# An antibody Fv against a viral peptidyl-tRNA hydrolase

Our target is a peptidyl-tRNA hydrolase from an unclassified member of the Klosneuvirinae. Enzymes of this kind release peptides left attached to tRNA.

Here is the target sequence: METKKEDNIVMYIILNSDLSMTKGKCVSQACHVVQLITEKILRSGYESDHIPEEYIIYKKWSLCPTKIVLKATTEQLIRLSKMDGASEMIDDGQTQVHPDSLTCVGFAPSNKLYDIMKDFKLL

And here is the starting antibody Fv: VH: EVKLLESGPGLVAPSESLSITCTISGFSLTSYGVSWIRQPPGKGLEWLGVIRKDGKTFFNSLFKSRLSITRDNSKSQVFLEMDSLQTDDTAMYYCAKTAYFSLMDYWGQGTSVTVSS VL: EIVMTQSPKFMSTSIGDRVNITCKATQNVYGLVTWYQQKPGQSPQALIFLANRRVTGVPARFTGSGSGTDFTLTINNVKSEDLADYFCLQPDYNSLTFGSGTKLEIK

The predicted pose of the binder on its target:
Amino acid sequence: METKKEDNIVMYIILNSDLSMTKGKCVSQACHVVQLITEKILRSGYESDHIPEEYIIYKKWSLCPTKIVLKATTEQLIRLSKMDGASEMIDDGQTQVHPDSLTCVGFAPSNKLYDIMKDFKLL
Amino acid sequence: EVKLLESGPGLVAPSESLSITCTISGFSLTSYGVSWIRQPPGKGLEWLGVIRKDGKTFFNSLFKSRLSITRDNSKSQVFLEMDSLQTDDTAMYYCAKTAYFSLMDYWGQGTSVTVSS
Amino acid sequence: EIVMTQSPKFMSTSIGDRVNITCKATQNVYGLVTWYQQKPGQSPQALIFLANRRVTGVPARFTGSGSGTDFTLTINNVKSEDLADYFCLQPDYNSLTFGSGTKLEIK
Repeated sequence: METKKEDNIVMYIILNSDLSMTKGKCVSQACHVVQLITEKILRSGYESDHIPEEYIIYKKWSLCPTKIVLKATTEQLIRLSKMDGASEMIDDGQTQVHPDSLTCVGFAPSNKLYDIMKDFKLL
Repeated sequence: EVKLLESGPGLVAPSESLSITCTISGFSLTSYGVSWIRQPPGKGLEWLGVIRKDGKTFFNSLFKSRLSITRDNSKSQVFLEMDSLQTDDTAMYYCAKTAYFSLMDYWGQGTSVTVSS
Repeated sequence: EIVMTQSPKFMSTSIGDRVNITCKATQNVYGLVTWYQQKPGQSPQALIFLANRRVTGVPARFTGSGSGTDFTLTINNVKSEDLADYFCLQPDYNSLTFGSGTKLEIK
């Protein structure tokens, strides 16, 4: 069986490796960014007088919602956060990290990010 | 009360262009989009395109090369332009208020366009 | 392109009957189906969106159901004013497609 590259829709989540975060903090930051992505996309159906392509991709992804969790330096995360479809988590500094730390970047589900993401290491 | 009214030429010669104006009342073009739909005589409905509340346009890929949709928010008007008409473009043309999930909740009465040849 | 196939093409029914109109998509449309009613000489009116949500003002005797590729509009207790053509619509990003239509006549 051969799966087309275009059918391999993945949500990428990238955590900041320059920060001293416990496993629990990393998990909570990843969950926050997933919540931000999901809320933005689902709201777009109710806010749009023409259904966005990213909404349709999200619905297709939700049938088998694969996530891949990676790590990157702060500098790399800043560059990633400027890409289309990115959502960023900036922590206000309540625990473990300095105020306004960029802890996590996540991307809306896509089948077009593998070539960018393949060079980042798994968390 | 939401109302839409199409105004068009009625008769168009083959290979010429069509211009239809949709005049709206009861909502703002900055709050809801407007779609264009046509219905050939005795046939089903065909979606042509939409102008969203933010001014961006999307078109049915079958018609994209021939269509233009613009608006004048201050006059509450939306304009459909279609080029290179042929006899199979003969139809009733509707505009419709478009809301969330592409819901076309209020339609105009339509304007009949005949392409003579 | 997503093709929406409706059945039946034509149906004749009696007042008080229950009617089912089906719409089948060539691929998953994720519950994004809207139903329209077009009475003779009138423009279409929306009945149901998101497969099963009634538009405000639509009588409760109209219900929608289905998922994946298979969708149904049900009219319970048919009334004389229900004589119309019925169309489904899928609102895919670049290719909003109406079904071929179902003509409902009242005996």

The site has two helical stretches, one carrying L42, G45, Y46 and E47, the other Y55, I56, K59, K60 and L63. Between them runs a loop containing S48, D49, H50 and I51. So we have acidic groups on one side, lysines on the other, and a good deal of hydrophobic surface.

I label the antibody's heavy and light chains HC and LC, and number each sequentially. Residues without a label belong to the target. At the start, the heavy chain gathers around D49 and H50, HC F101 reaches toward Y46, I51 and Y55, and the light chain covers the second helix.

Nothing here has been made or tested, so every structure and binding effect is a prediction. Each variant is built on the best design so far, which I call the baseline.

## 1. HC T57K and HC A99P

Binding with HC T57K and HC A99P is predicted to improve greatly. Yet position 57, in CDR-H2, has no lasting target contact as either residue, and position 99, in CDR-H3, only grazes S48 and D49 before and after.

The movement is elsewhere. HC F101 picks up L42, HC S102 settles against I51, and LC F49 meets Y46, while HC W47, HC V50 and HC F58 let go of H50. The antibody seems to shift toward the hydrophobic surface, though we cannot say which substitution causes this. Both enter the baseline.

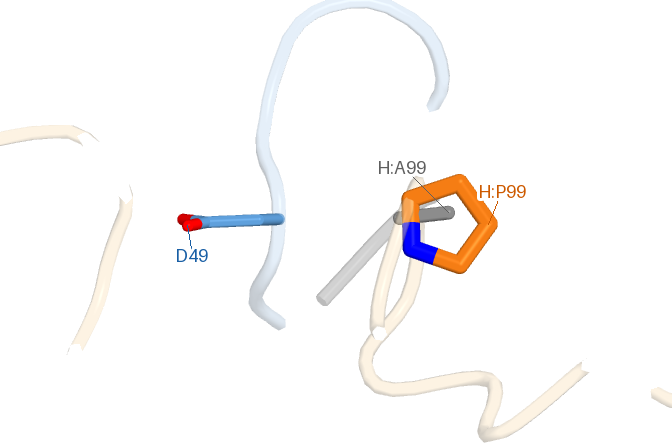
HC A99P beside target D49, with the old side chain gray, the new one orange and target residues blue. These views use one predicted model apiece and draw its polar contacts as dashes; some don't hold up in repeat predictions, and the text doesn't count them.

## 2. HC K53Y and HC Y100E

Under HC K53Y and HC Y100E, predicted binding is much worse, and no reliable pose emerges. In the baseline, HC K53 hydrogen-bonds to the backbone of E47 and uses its own backbone to bond to D49, while HC Y100 lies against Y46. We are removing a positive charge and adding a negative one beside an acidic stretch, which plausibly explains the loss. We keep neither.

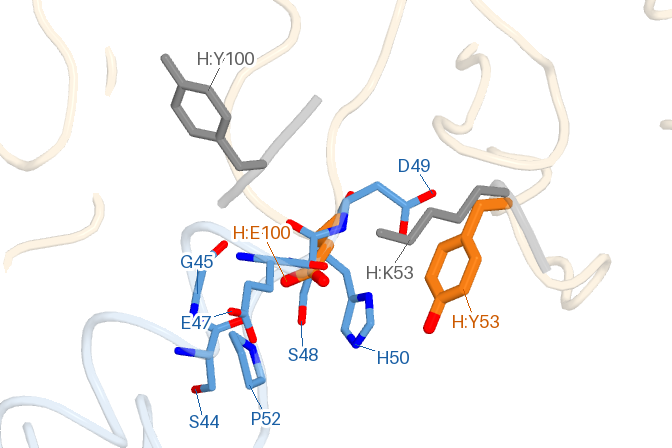
HC Y100E and HC K53Y, overlaid on the baseline pose, near target G45, E47, S48, D49 and H50.

## 3. HC K53R, HC Y100H and LC P91R

The variant with HC K53R, HC Y100H and LC P91R is expected to associate far less readily than the baseline. We have no trustworthy pose, so we reason from the old contacts. Arginine preserves the charge near E47 and D49 but changes the geometry, and histidine offers Y46 a more polar partner. LC P91 just brushes I51, where a long, charged arginine may be awkward. Any of these could be responsible, and the baseline stands.

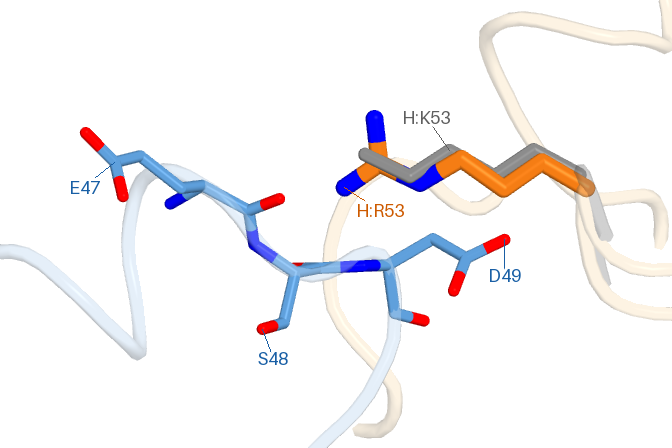
HC K53R, overlaid on the baseline pose, with target E47, S48 and D49.

## 4. HC S102G and LC N28R

HC S102G with LC N28R falls in the affinity-reducing class, with a large predicted loss and no dependable pose. HC S102 rests on I51, right next to HC F101, and a glycine might make this part of CDR-H3 too flexible. LC N28 only skims L63, but arginine adds positive charge near a helix that already carries K59 and K60. Both explanations are tentative, and we set the pair aside.

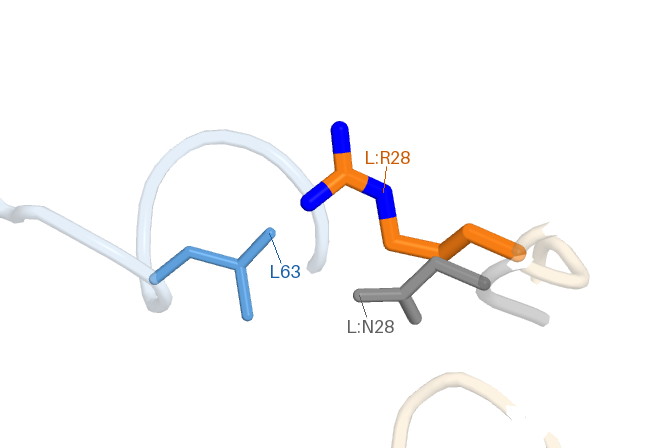
LC N28R, overlaid on the baseline pose, beside target L63.

## 5. LC L32R and LC L50I

Binding with LC L32R and LC L50I is predicted to worsen sharply, leaving the complex without a credible pose. Both leucines lie against Y55, and LC L32, in CDR-L1, also covers I51. Burying an arginine on that hydrophobic patch is probably costly, although the different branching of isoleucine at position 50 could contribute. Both leucines stay.

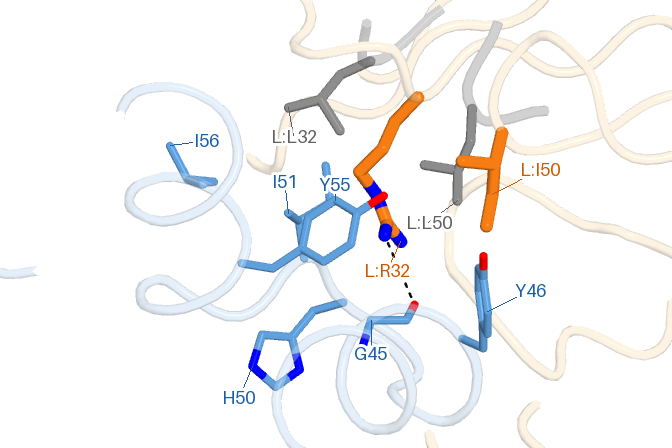
LC L32R and LC L50I among target residues including Y46, I51, Y55 and I56.

## 6. HC Y100F, HC S102P and LC D92F

Under HC Y100F, HC S102P and LC D92F, computed binding is far worse, with the pose again uncertain. Phenylalanine keeps the ring that HC Y100 sets against Y46, so that change looks mild. Proline in place of HC S102, beside I51, removes a backbone NH and may distort the loop. LC D92 has only a glancing contact with I56, and a rigid ring may not fit there. We cannot separate these effects, and none goes forward.

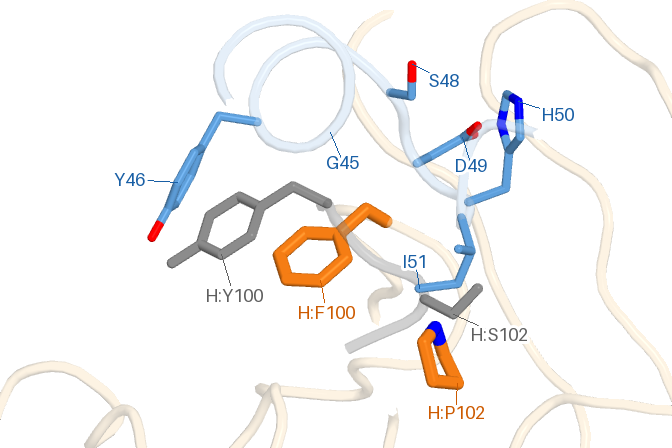
HC Y100F and HC S102P, overlaid on the baseline pose, near target Y46, S48, D49, H50 and I51.

## 7. HC G33L and LC L32Y

With HC G33L and LC L32Y, the antibody is predicted to associate much less readily. No convincing pose survives. HC G33, in CDR-H1, bonds to D49 through its backbone, a close approach that a leucine side chain could obstruct. Tyrosine at LC 32 may likewise be too bulky for the space against I51 and Y55. The baseline is unchanged.

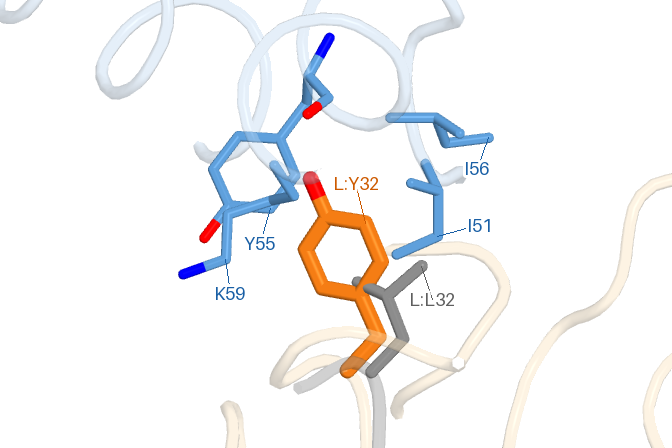
LC L32Y, overlaid on the baseline pose, with target I51, Y55, I56 and K59.

## 8. LC L32F, LC R53T and LC Y93E

The combination of LC L32F, LC R53T and LC Y93E is predicted to be strongly affinity-reducing, and it cannot be placed with confidence. LC R53 normally hydrogen-bonds to Y46, which threonine is probably too short to reach. LC Y93 leans on I56, a poor partner for glutamate. And once more we have a ring where LC L32 meets I51 and Y55. This variant alone cannot tell us which matters, and we drop it.

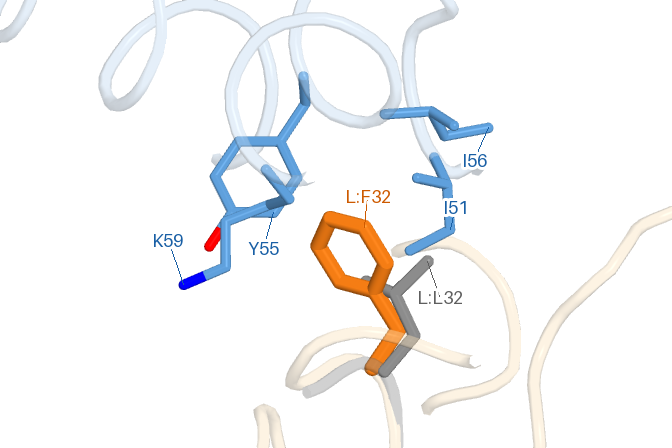
LC L32F, overlaid on the baseline pose, with target I51, Y55, I56 and K59.

## 9. HC P99A and LC L32I

Binding with HC P99A and LC L32I is predicted to improve. The isoleucine retains I51 and Y55, consistent with a patch that prefers a leucine-sized aliphatic group to a ring or a charge. The restored alanine lightly touches S48, D49 and now H50.

Notice that CDR-H3 adjusts. The backbone hydrogen bond with S48 passes from HC F101 to HC Y100, and HC S102 stops packing against I51. The credit could belong to either substitution, but the proline is evidently dispensable here. This becomes our baseline.

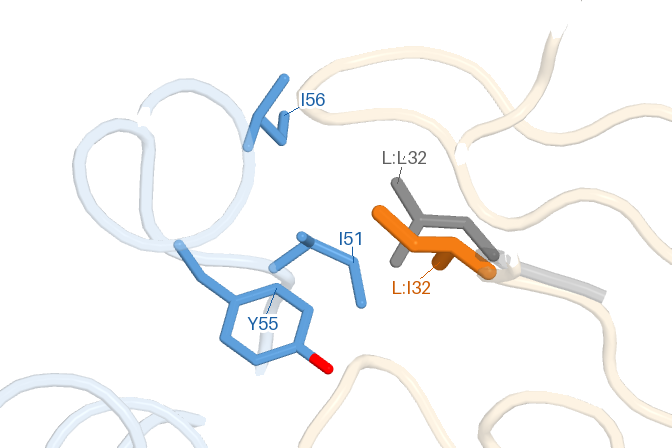
LC L32I with target I51, Y55 and I56.

## 10. HC Y100M and LC R53F

Under HC Y100M and LC R53F, predicted binding is essentially unaffected. Methionine keeps both the packing against Y46 and the backbone bond with S48, suggesting that position 100 needs neither a ring nor a hydroxyl. Phenylalanine at LC 53 gives up the hydrogen bond to Y46 and finds no stable replacement. HC F101 also loses L42, and LC F49 loses Y46, at little apparent net cost. With no gain, we keep the baseline.

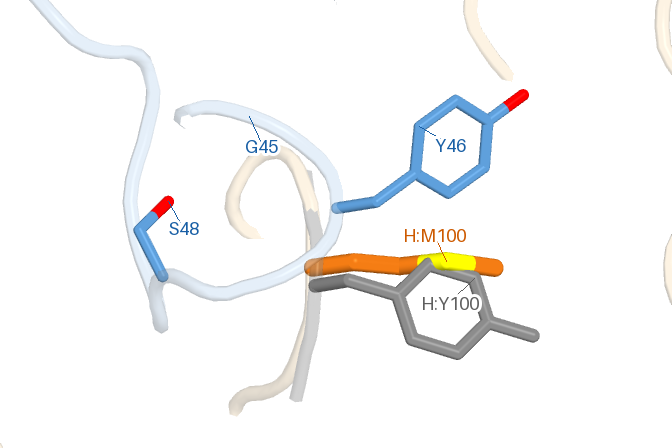
HC Y100M with target G45, Y46 and S48.

## 11. HC D105N, LC P91A and LC D92L

The variant carrying HC D105N, LC P91A and LC D92L is expected to associate more readily than the baseline. In CDR-L3, the leucine now packs against I56, which the aspartate merely grazed. Replacing a carboxylate with a flexible hydrocarbon beside an isoleucine is an attractive explanation, though we have not isolated it.

Meanwhile, alanine at LC 91 makes lighter contact with I51 than proline did, and HC S102 loses its hydrogen bond to the I51 backbone. HC 105 has no persistent target contact either way, so any effect there is presumably indirect. All three join the baseline.

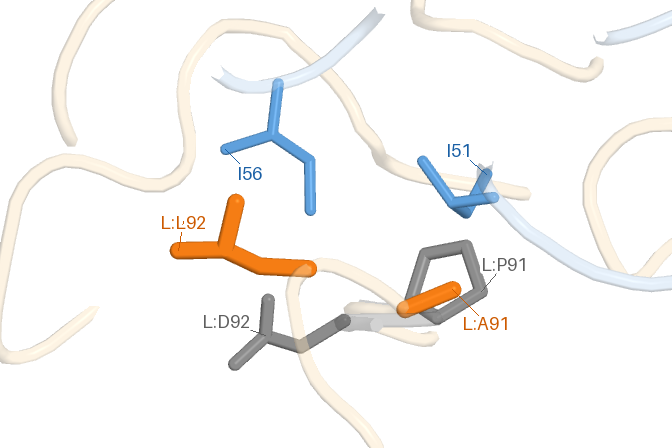
LC P91A and LC D92L with target I51 and I56.

## 12. HC M104L and LC Y93E

HC M104L with LC Y93E comes out as roughly affinity-neutral in the prediction. HC 104, in CDR-H3, stays clear of the target as either residue. The glutamate abandons the tyrosine's contact with I56 and forms no steady salt bridge to K60. Perhaps LC L92 now covers I56 well enough. We carry neither forward.

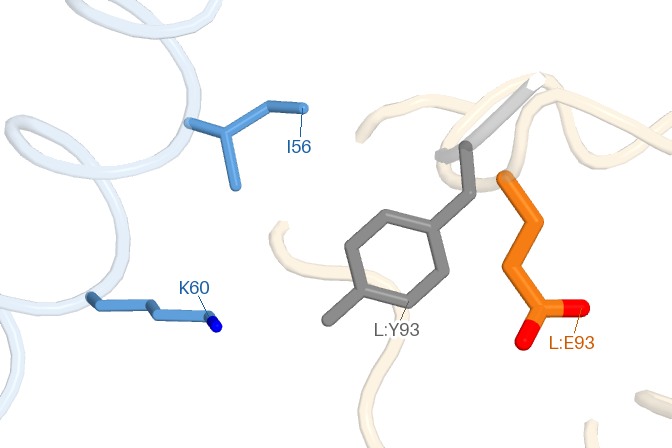
LC Y93E with target I56 and K60.

## 13. HC M104L and LC R53T

Binding with HC M104L and LC R53T is predicted to hold about level, so the baseline remains. HC 104 again makes no steady contact, and the threonine loses the hydrogen bond to Y46. Think back to variant 8: two of its substitutions have now been tolerated separately. That casts suspicion on LC L32F, although the baseline has changed since then.

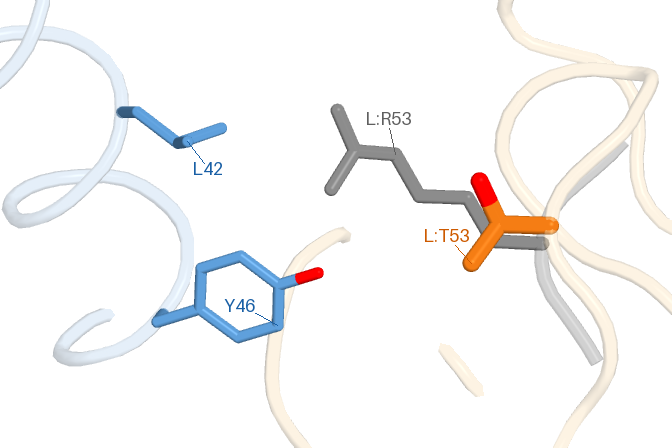
LC R53T with target L42 and Y46.

## 14. HC Y100S, LC Y30S and LC F49M

Under HC Y100S, LC Y30S and LC F49M, predicted binding is far worse. Serine at HC 100 still contacts Y46 and bonds with S48, and even adds a hydrogen bond to the Y46 backbone. But LC Y30 had spread across K59, K60 and L63, whereas its replacement only brushes I56, K59 and K60.

The framework substitution LC F49M loses Y46, and HC F101 loses L42. Since variant 10 tolerates those same losses, the likelier cause is the surface surrendered by one or both tyrosines. We retain the baseline.

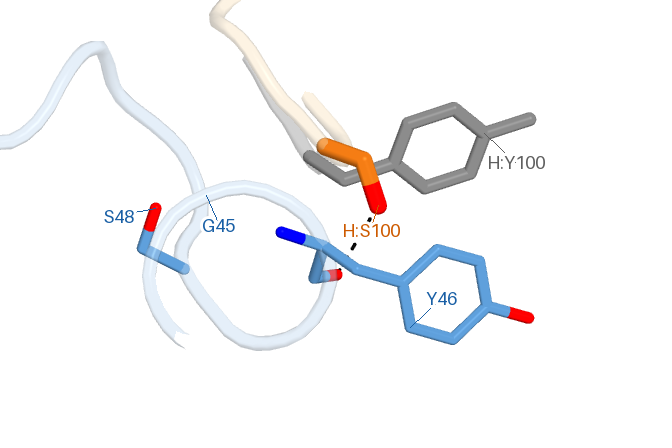
HC Y100S with target G45, Y46 and S48.

## The resulting design

The best design is variant 11, with a confidently modelled interface and much better predicted binding than the start. It carries HC T57K, HC D105N, LC L32I, LC P91A and LC D92L.

Its sequence is: VH: EVKLLESGPGLVAPSESLSITCTISGFSLTSYGVSWIRQPPGKGLEWLGVIRKDGKKFFNSLFKSRLSITRDNSKSQVFLEMDSLQTDDTAMYYCAKTAYFSLMNYWGQGTSVTVSS VL: EIVMTQSPKFMSTSIGDRVNITCKATQNVYGIVTWYQQKPGQSPQALIFLANRRVTGVPARFTGSGSGTDFTLTINNVKSEDLADYFCLQALYNSLTFGSGTKLEIK

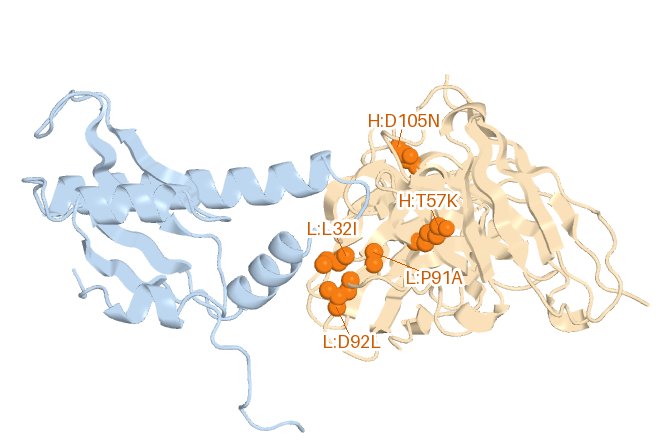
The whole final complex, with the target pale blue, the antibody pale orange and side chains that differ from the start as orange spheres.

## What this target wants

The predictions favor a hydrophobic center. HC F101, never substituted here, spans L42, G45, Y46, I51 and Y55. Around it they favor a medium aliphatic side chain at LC 32 for I51 and Y55, and leucines at LC 50 for Y55 and LC 92 for I56. HC 100 appears to suit a sizeable nonpolar surface against Y46, from tyrosine or methionine, and LC 30 a broad ring across K59, K60 and L63.

On the acidic side, the favored designs keep glycine at HC 33 next to D49, arginine at HC 52 against D49 and H50, and lysine at HC 53 by E47 and D49. LC 53 and LC 93 look more forgiving.

The predictions argue against rings or arginine at LC 32, glycine or proline at HC 102, replacing HC K53, and shrinking the tyrosines at HC 100 and LC 30 to serine. Because these substitutions all came in combinations, take each as a caution whose individual cost remains unknown.